A phenylalanine on a β-strand of the target, a DUF11 domain-containing protein from Deinococcus, lay at the center of the site approached by this nanobody (VHH). Structures and outcomes here were computed rather than measured, so every effect on binding is a judgment drawn from a predicted interface.

Target sequence: MARARVVRAFYLESRNAWAVEIDDLEGIVRAGQQATFTVAADNIGPYLILGVEFSDHLPERTSTVALMVQASRKRGLDRFIGGTVETTDPL

Starting nanobody: EVQLVESGGGLVQAGGSLGLSCSASGLIFSISTTGWYRQAPGKQREFVARISSGGSTNYADTVKGRFTISRDNAKNTVYLQMNSLKPEDTAVYYCSSISEYQALYWGQGTLVTVSS

In silico complex, binder last:
């Protein structure tokens, strides 16, 4: 189980998935976990985490990890920037 | 259980050199992507250097030409050689690795202090 702050989110058409960049990570995140997103009173998920990658975006260099999240474009995960993601192991 | 343990931190004068090591148990560096990150007091953690499973390296612009990341697969150890150190290099240095199973691990950190 893990919890982190959502810094950026982009839909990747070629992967049919969202790249969700995080920081302030507490716990261990891994592929196969499920992600739930929260901002203010809004909450969405869970969605499968397909992968974890280092993400070194110039010029900031402050966000180093991206989650590949299995959700359709219309789920609008970019609305959760500044919110939190919580990850849980699958049932 | 996976553990990453950093060592080699300490106090060094500006212009000096220091070598850091990251040893792993439960994780094999030759099939992982492993990097060094640092966090100065009151600042966000920032990328320093990374080595891929295939051996390709990448560096932050602020350390290029001064720092070298390397890996010894036989010892399951990743190194950071830091030369021409500056006071702004003062930070806690963390080893981080994404395993072949796409799980992210962090070490506990080692403090590097560079005095002017």
């Amino acid at each position: 189980m893990a919890r982190a702050r959502v810094v950026r989110a982009f839909y990747l058409e070629s992967r049919n998935a969202w790249a969700v960049e995080i920081d302030d990570l507490e716990g261990i995140v891994r592929a196969g976990q499920q992600a739930t997103f929260t901002v203010a009173a809004d909450n969405i998920g869970p969605y499968l985490i397909l992968g974890v990658e280092f993400s070194d975006h110039l010029p900031e260099r402050t966000s180093t990890v991206a989650l590949m999240v299995q959700a359709s474009r219309k789920r609008g995960l970019d609305r959760f920037i500044g919110g939190t993601v919580e990850t849980t192991d699958p049932l | 259980e996976v553990q990453l343990v950093e060592s080699g931190g300490g106090l060094v004068q500006a212009g000096g050199s220091l070598g850091l090591s990251c040893s792993a148990s439960g994780l094999i560096f030759s099939i992982s992507t492993t990097g060094w990150y640092r966090q100065a007091p009151g600042k966000q953690r920032e990328f320093v250097a990374r080595i891929s499973s295939g051996g390709s390296t990448n560096y932050a612009d602020t350390v290029k030409g001064r720092f070298t990341i390397s890996r010894d697969n036989a010892k399951n150890t990743v190194y950071l050689q830091m030369n021409s150190l500056k006071p702004e290099d003062t930070a806690v240095y963390y080893c981080s690795s994404i395993s072949e199973y796409q799980a992210l691990y962090w070490g506990q950190g080692t403090l590097v202090t560079v005095s002017s």

Residues are numbered sequentially along each chain, without an antibody numbering scheme. The central aromatic residue, target Phe54, was surrounded by the binder's Thr33 in CDR1, Tyr37 in the framework, Arg50 in CDR2, and Ser96, Ile98 and Leu104 in CDR3. Arg50 also formed a salt bridge with target Asp56, while CDR3 ran alongside the target loop from Ile28 to Ala31. Each round altered the working design, the best one found up to that point.

## Round 1

Thr33Pro/Ile98Pro/Tyr105Arg was predicted to bind far worse than the starting design and was discarded. Thr33 had rested against target Phe54, Ile98 against Val52, Glu53 and Phe54, and Tyr105 against Ile28. The variant could not be placed reliably on the target. Proline restricts the backbone and removes an amide hydrogen, so distortion beside Phe54 is plausible, although no single substitution could be blamed.

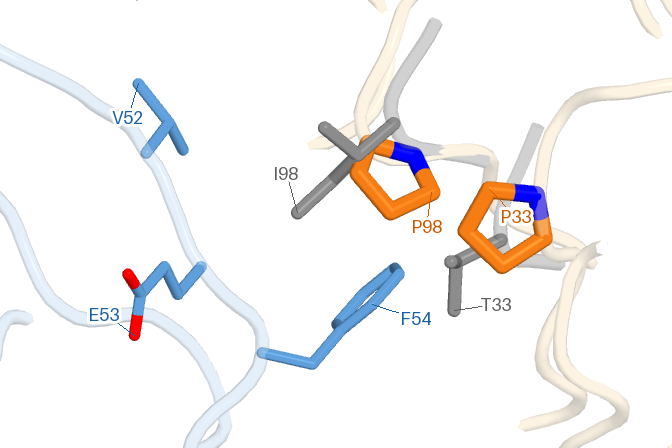
Ile98Pro and Thr33Pro, overlaid on the earlier pose near target Val52, Glu53 and Phe54, with old side chains gray, new ones orange and target residues blue. Throughout, dashed lines are the polar contacts of just the one model drawn; only those that persist from model to model count as bonds in the text.

## Round 2

Thr33Ser/Arg50Asn/Ile98Asp ranked far lower, and no dependable model of its complex emerged. Asparagine cannot reproduce the salt bridge from Arg50 to target Asp56. Aspartate at 98 would put a negative charge beside the target's Glu53, where isoleucine had covered Val52 and Phe54. Either could have been costly, and the effect of trimming Thr33 could not be separated from theirs.

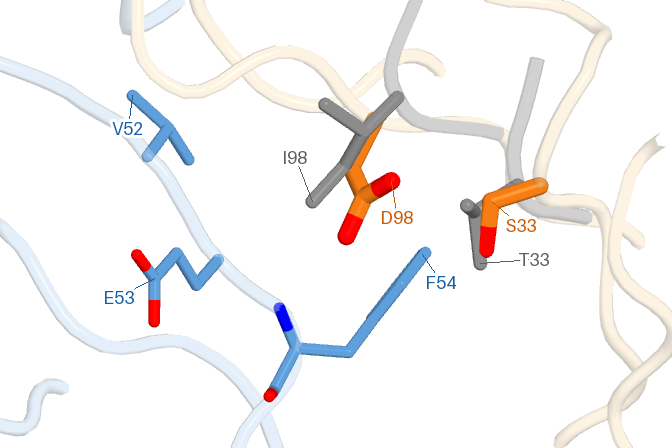
Ile98Asp and Thr33Ser, overlaid on the earlier pose beside target Val52, Glu53 and Phe54.

## Round 3

Ser96Lys alone was predicted to be severely damaging. The small serine had fitted against target Phe54, whereas the lysine variant had no well-defined binding position. A long, charged side chain probably found neither room nor a compensating charge beside the ring.

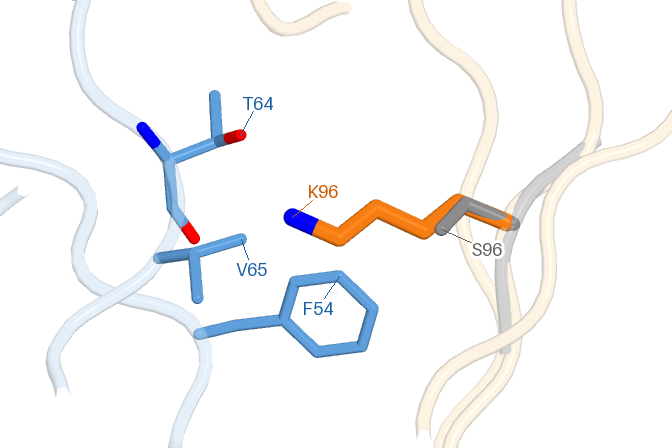
Ser96Lys, superimposed on the earlier pose with target Phe54, Thr64 and Val65.

## Round 4

Arg50His/Ser97Ile/Gln102Asp was predicted to destabilize the complex greatly, and its placement on the target was uncertain. Histidine, shorter and usually neutral, is a poor replacement for arginine opposite target Asp56. Ser97, in CDR3, had only grazed Phe54. Gln102 had lain against target Ala31, paired with it through a backbone hydrogen bond, and also hydrogen-bonded to the backbone of Val52. Aspartate has less reach than glutamine and lacks its side-chain donor. Any of the three might have been responsible.

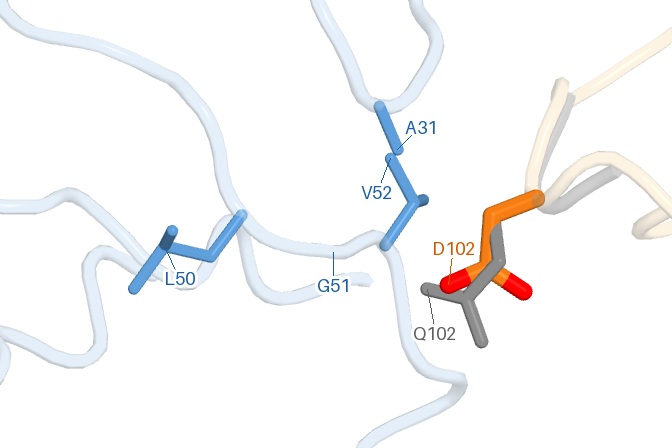
Gln102Asp with target Ala31, Leu50, Gly51 and Val52.

## Round 5

Ser97Ile by itself also ranked far lower and gave no trustworthy pose. It was therefore enough to account for the previous result, leaving the other two substitutions unjudged. The faint contact of Ser97 with target Phe54 hardly explains such a loss. A bulkier, branched side chain may instead have disturbed the base of CDR3.

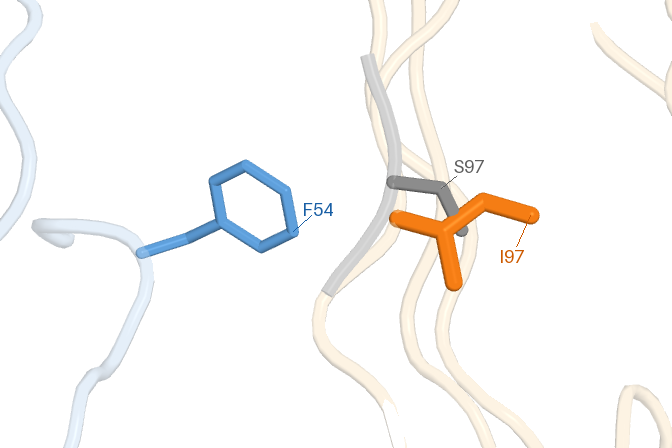
Ser97Ile beside target Phe54.

## Round 6

With Ile98Leu/Tyr101Phe/Tyr105Phe, the nanobody was predicted to bind much worse, and its orientation on the target was unresolved. All three CDR3 substitutions were conservative. Leucine moved the branch point of the side chain covering target Val52, Glu53 and Phe54. The phenylalanines removed hydroxyls from Tyr101, which had brushed Ala31, and Tyr105, which had leaned on Ile28. Exact shape or a hydroxyl may have mattered, but the combination could not show which.

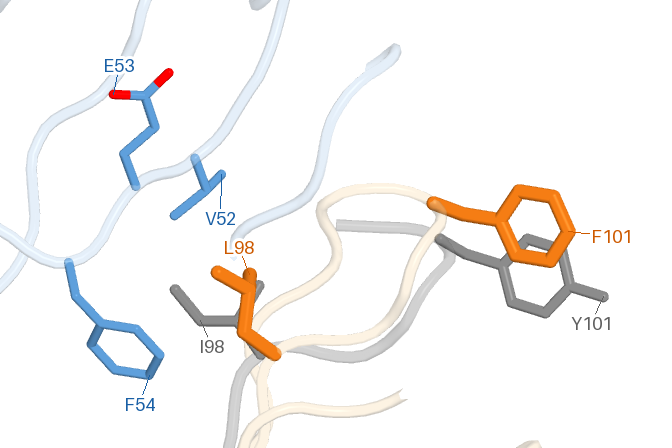
Ile98Leu and Tyr101Phe near target Val52, Glu53 and Phe54.

## Round 7

Ser99Asp was predicted to bind better and became the working design. Neither serine nor aspartate at this CDR3 position kept steady contact with the target. Elsewhere, the binder's Asn58 in CDR2 gained a hydrogen bond to target Asp56. The benefit thus appeared indirect, perhaps arising because aspartate, which suits turns, steadied the loop.

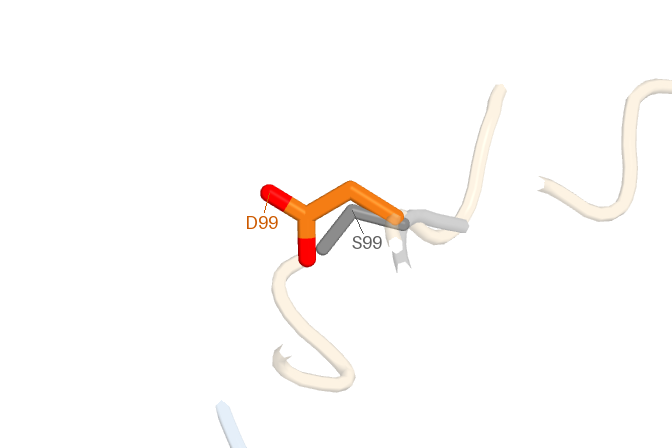
Ser99Asp, with no target residue near enough to be drawn.

## Round 8

Thr33Asn was predicted to be highly damaging and was not retained. Threonine had sat against target Phe54, but with asparagine no convincing complex was obtained. Its larger, more polar amide was probably a poor fit beside the aromatic ring.

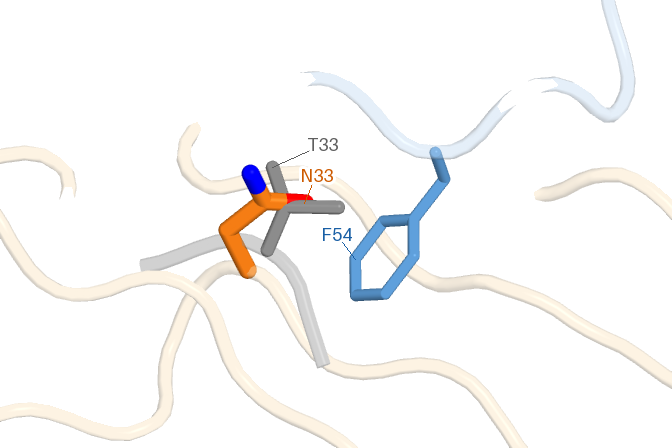
Thr33Asn next to target Phe54.

## Round 9

Ala103Thr was predicted to stabilize the complex and joined Asp99 in the working design. This CDR3 alanine had made only glancing contact with target Val29 and Arg30, whereas threonine settled against Arg30. Arginine has a nonpolar stem beneath its charged tip, and the slightly larger side chain likely made better use of that surface.

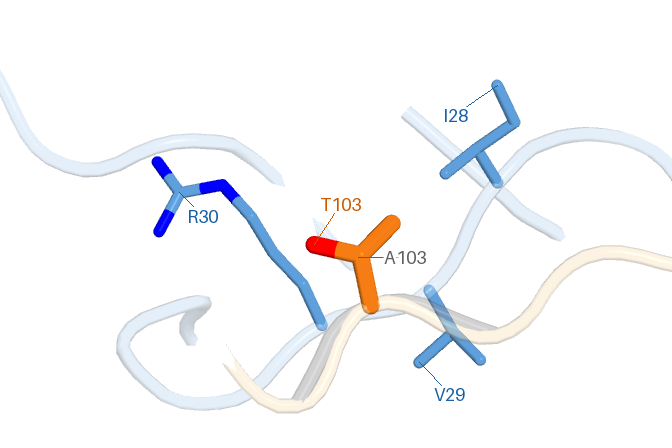
Ala103Thr alongside target Ile28, Val29 and Arg30.

## Round 10

Leu104Arg ranked far below the working design, with no reliable binding arrangement. Leucine had nestled among target Val29, Phe54 and Val65 while its backbone hydrogen-bonded to that of Val29. Arginine would bring a charge into this hydrophobic cluster, probably losing both the fit and the benefit of burying a nonpolar group.

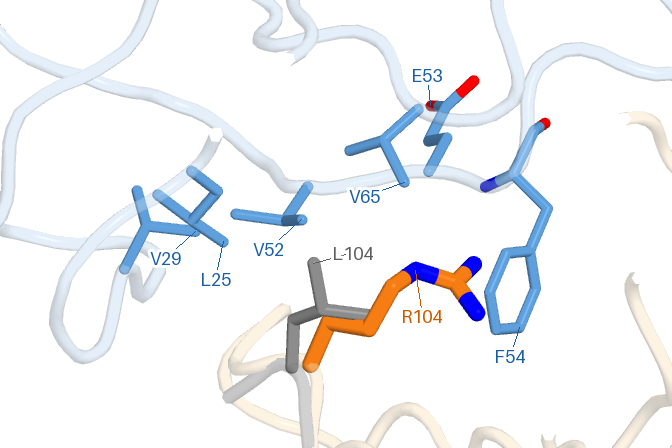
Leu104Arg, overlaid on the earlier pose among target Leu25, Val29, Val52, Glu53, Phe54 and Val65.

## Round 11

Tyr105Leu was predicted to bind far worse and was set aside. By this stage Tyr105 touched target Ile28 only lightly, and leucine made no lasting target contact. That small difference does not explain the large loss. The tyrosine may also have supported the conformation of CDR3.

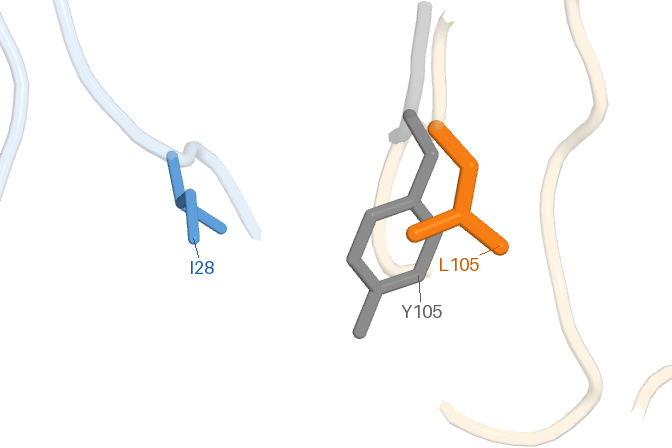
Tyr105Leu near target Ile28.

## Round 12

Phe29Leu, in the binder's CDR1, was predicted to be tolerated, ranking about level with the working design. Neither side chain consistently engaged the target, which fitted the neutral result. Phe29 was kept.

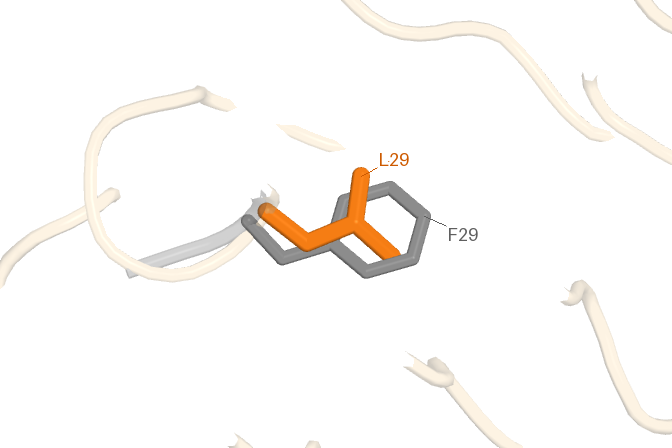
Binder Phe29Leu, with no target residue within drawing range.

## Round 13

Ser96Gly left predicted binding essentially unchanged and was not adopted. Removing the side chain reduced this position's contact with target Phe54 to a trace, but the binder's framework Trp106 now lay against the ring. One contact may have offset the other. Together with the lysine result, this suggested that position 96 needed chiefly to be small.

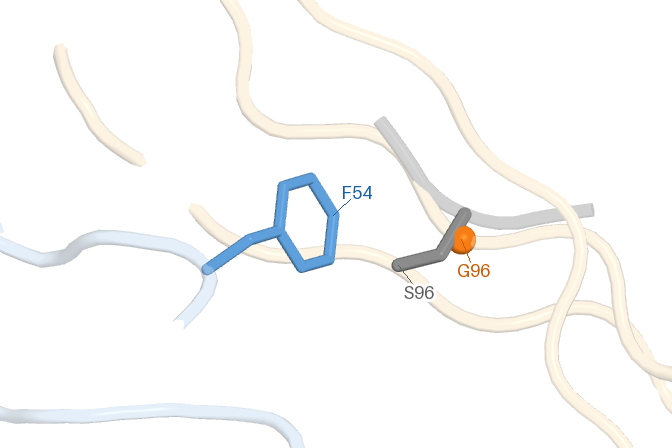
Ser96Gly beside target Phe54.

## Round 14

Asn58Lys/Thr103Ser/Leu104Arg was predicted to destabilize the complex severely, and the variant could not be positioned with confidence. It replaced the asparagine bonded to target Asp56, shortened the side chain resting on Arg30, and again put arginine among Val29, Phe54 and Val65. Because Leu104Arg alone had produced a similar loss, little could be learned about the other two.

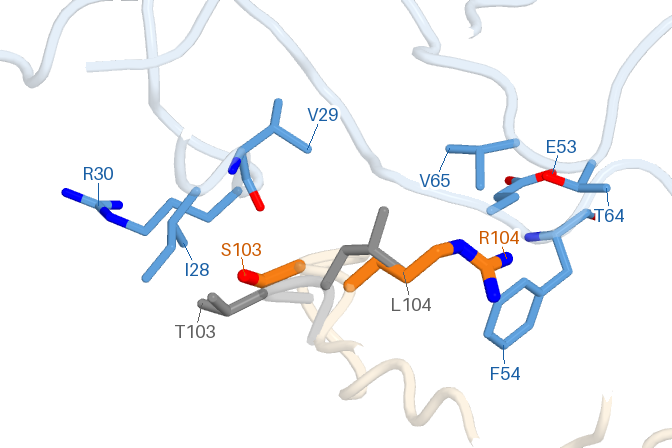
Leu104Arg and Thr103Ser, superimposed on the earlier pose with target Ile28, Val29, Arg30, Glu53, Phe54, Thr64 and Val65.

## Round 15

Ile31Leu/Thr33Ser/Ser96Gly was predicted to be advantageous, and all three substitutions entered the working design. The binder's residue 31, in CDR1, had no persistent target contact before or after. Ser33 preserved the contact with target Phe54, while Gly96 again drew back from the ring and Trp106 met it. Smaller neighbors may have let Phe54 seat more comfortably. Ser96Gly alone had been neutral, however, and the other two were never tested singly, so the gain belonged to the combination.

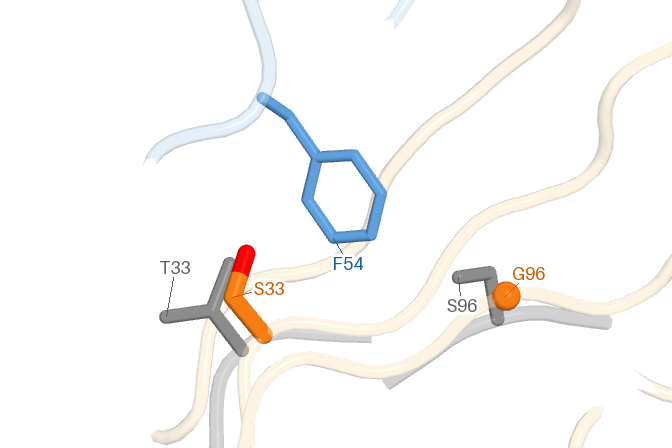
Thr33Ser and Ser96Gly around target Phe54.

## Round 16

Thr103Ser was predicted to bind worse, and threonine stayed. Where threonine had pressed against target Arg30, serine merely skimmed Ile28, Val29 and Arg30. Since serine keeps the hydroxyl but lacks the methyl group, the comparison with both serine and alanine suggested that threonine's extra bulk supplied its advantage.

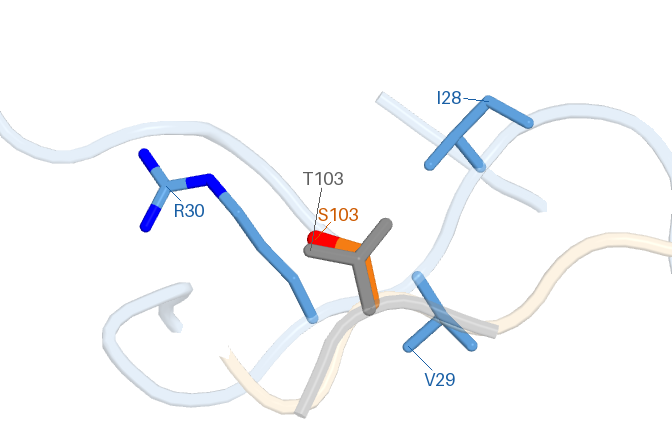
Thr103Ser alongside target Ile28, Val29 and Arg30.

## Round 17

For Leu104Thr, predicted binding was far worse and the pose was indeterminate. Threonine is uncharged, but it is shorter and more polar than leucine and probably could not fill the space among target Val29, Phe54 and Val65. Like the arginine variant, it pointed to a need for a hydrophobic side chain of matching size.

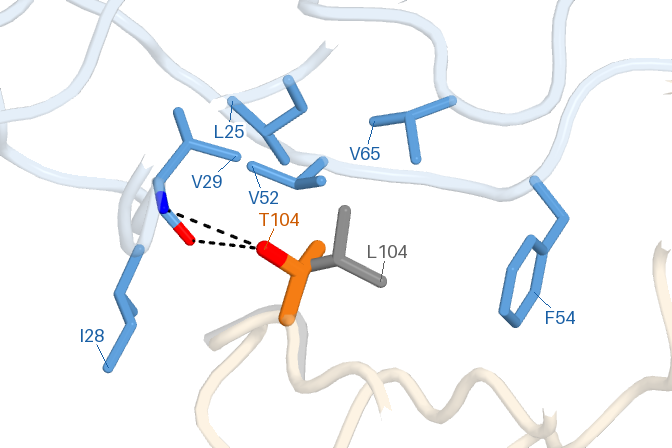
Leu104Thr among target Leu25, Ile28, Val29, Val52, Phe54 and Val65.

## Round 18

Ile98His ranked much lower and was rejected. Isoleucine had lain across target Val52, Glu53 and Phe54, while the histidine variant yielded no credible placement. A flat, polar ring presumably matched this stretch of strand less well than a branched aliphatic group. Every replacement of Ile98 had fared badly, although only histidine was tested alone.

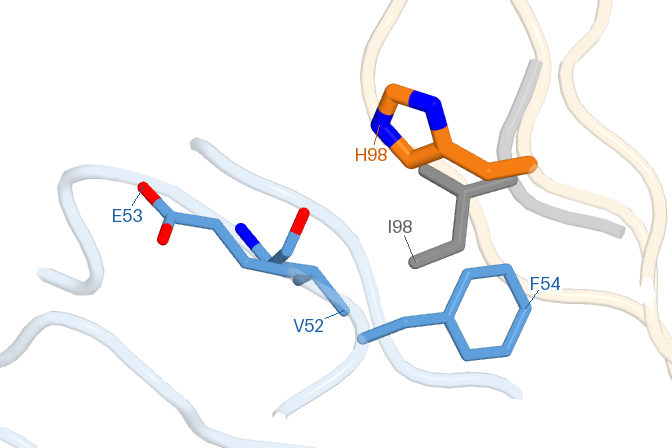
Ile98His, overlaid on the earlier pose beside target Val52, Glu53 and Phe54.

## The resulting design

The best design overall came from round 15 and carried Ile31Leu/Thr33Ser/Ser96Gly/Ser99Asp/Ala103Thr. It ranked far higher than the starting nanobody, and its interface was predicted with confidence.

Final nanobody: EVQLVESGGGLVQAGGSLGLSCSASGLIFSLSSTGWYRQAPGKQREFVARISSGGSTNYADTVKGRFTISRDNAKNTVYLQMNSLKPEDTAVYYCGSIDEYQTLYWGQGTLVTVSS

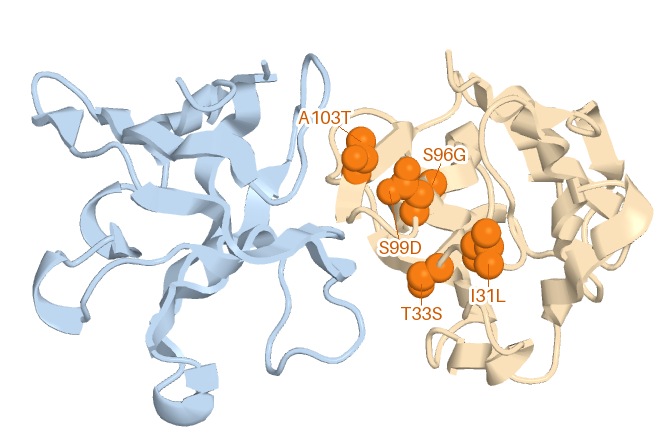
The whole final complex, with the target pale blue, the binder pale orange and side chains that differ from the start as orange spheres.

The predictions favored a binder that enclosed target Phe54 with a close-fitting mix of hydrophobic and small side chains. Ile98 covered the strand from Val52 to Phe54, Leu104 filled the space among Val29, Phe54 and Val65, and framework Tyr37 and Trp106 added aromatic contacts. Positions 33 and 96 were best kept small, with serine or threonine at 33 and glycine or serine at 96.

Around this core, the favored design met target Asp56 with a salt bridge from Arg50, a hydrogen bond from Asn58 and contact from Phe47, while Tyr37 and Arg45 rested on Thr64. The backbones of binder Gln102 and Leu104 paired with target Ala31 and Val29, and Gln102 also bonded to the Val52 backbone. Of these contacts, those of Arg50, Asn58 and Gln102 were challenged only in combinations, so their individual worth remained uncertain. Threonine was preferred at 103, against target Arg30, as were tyrosine at 105, near Ile28, and aspartate at 99, away from direct contact.

The predictions argued against charged or polar replacements for Ile98 and Leu104, larger polar side chains at 33 and 96, and added bulk at 97, where even a residue that scarcely met the target appeared to matter.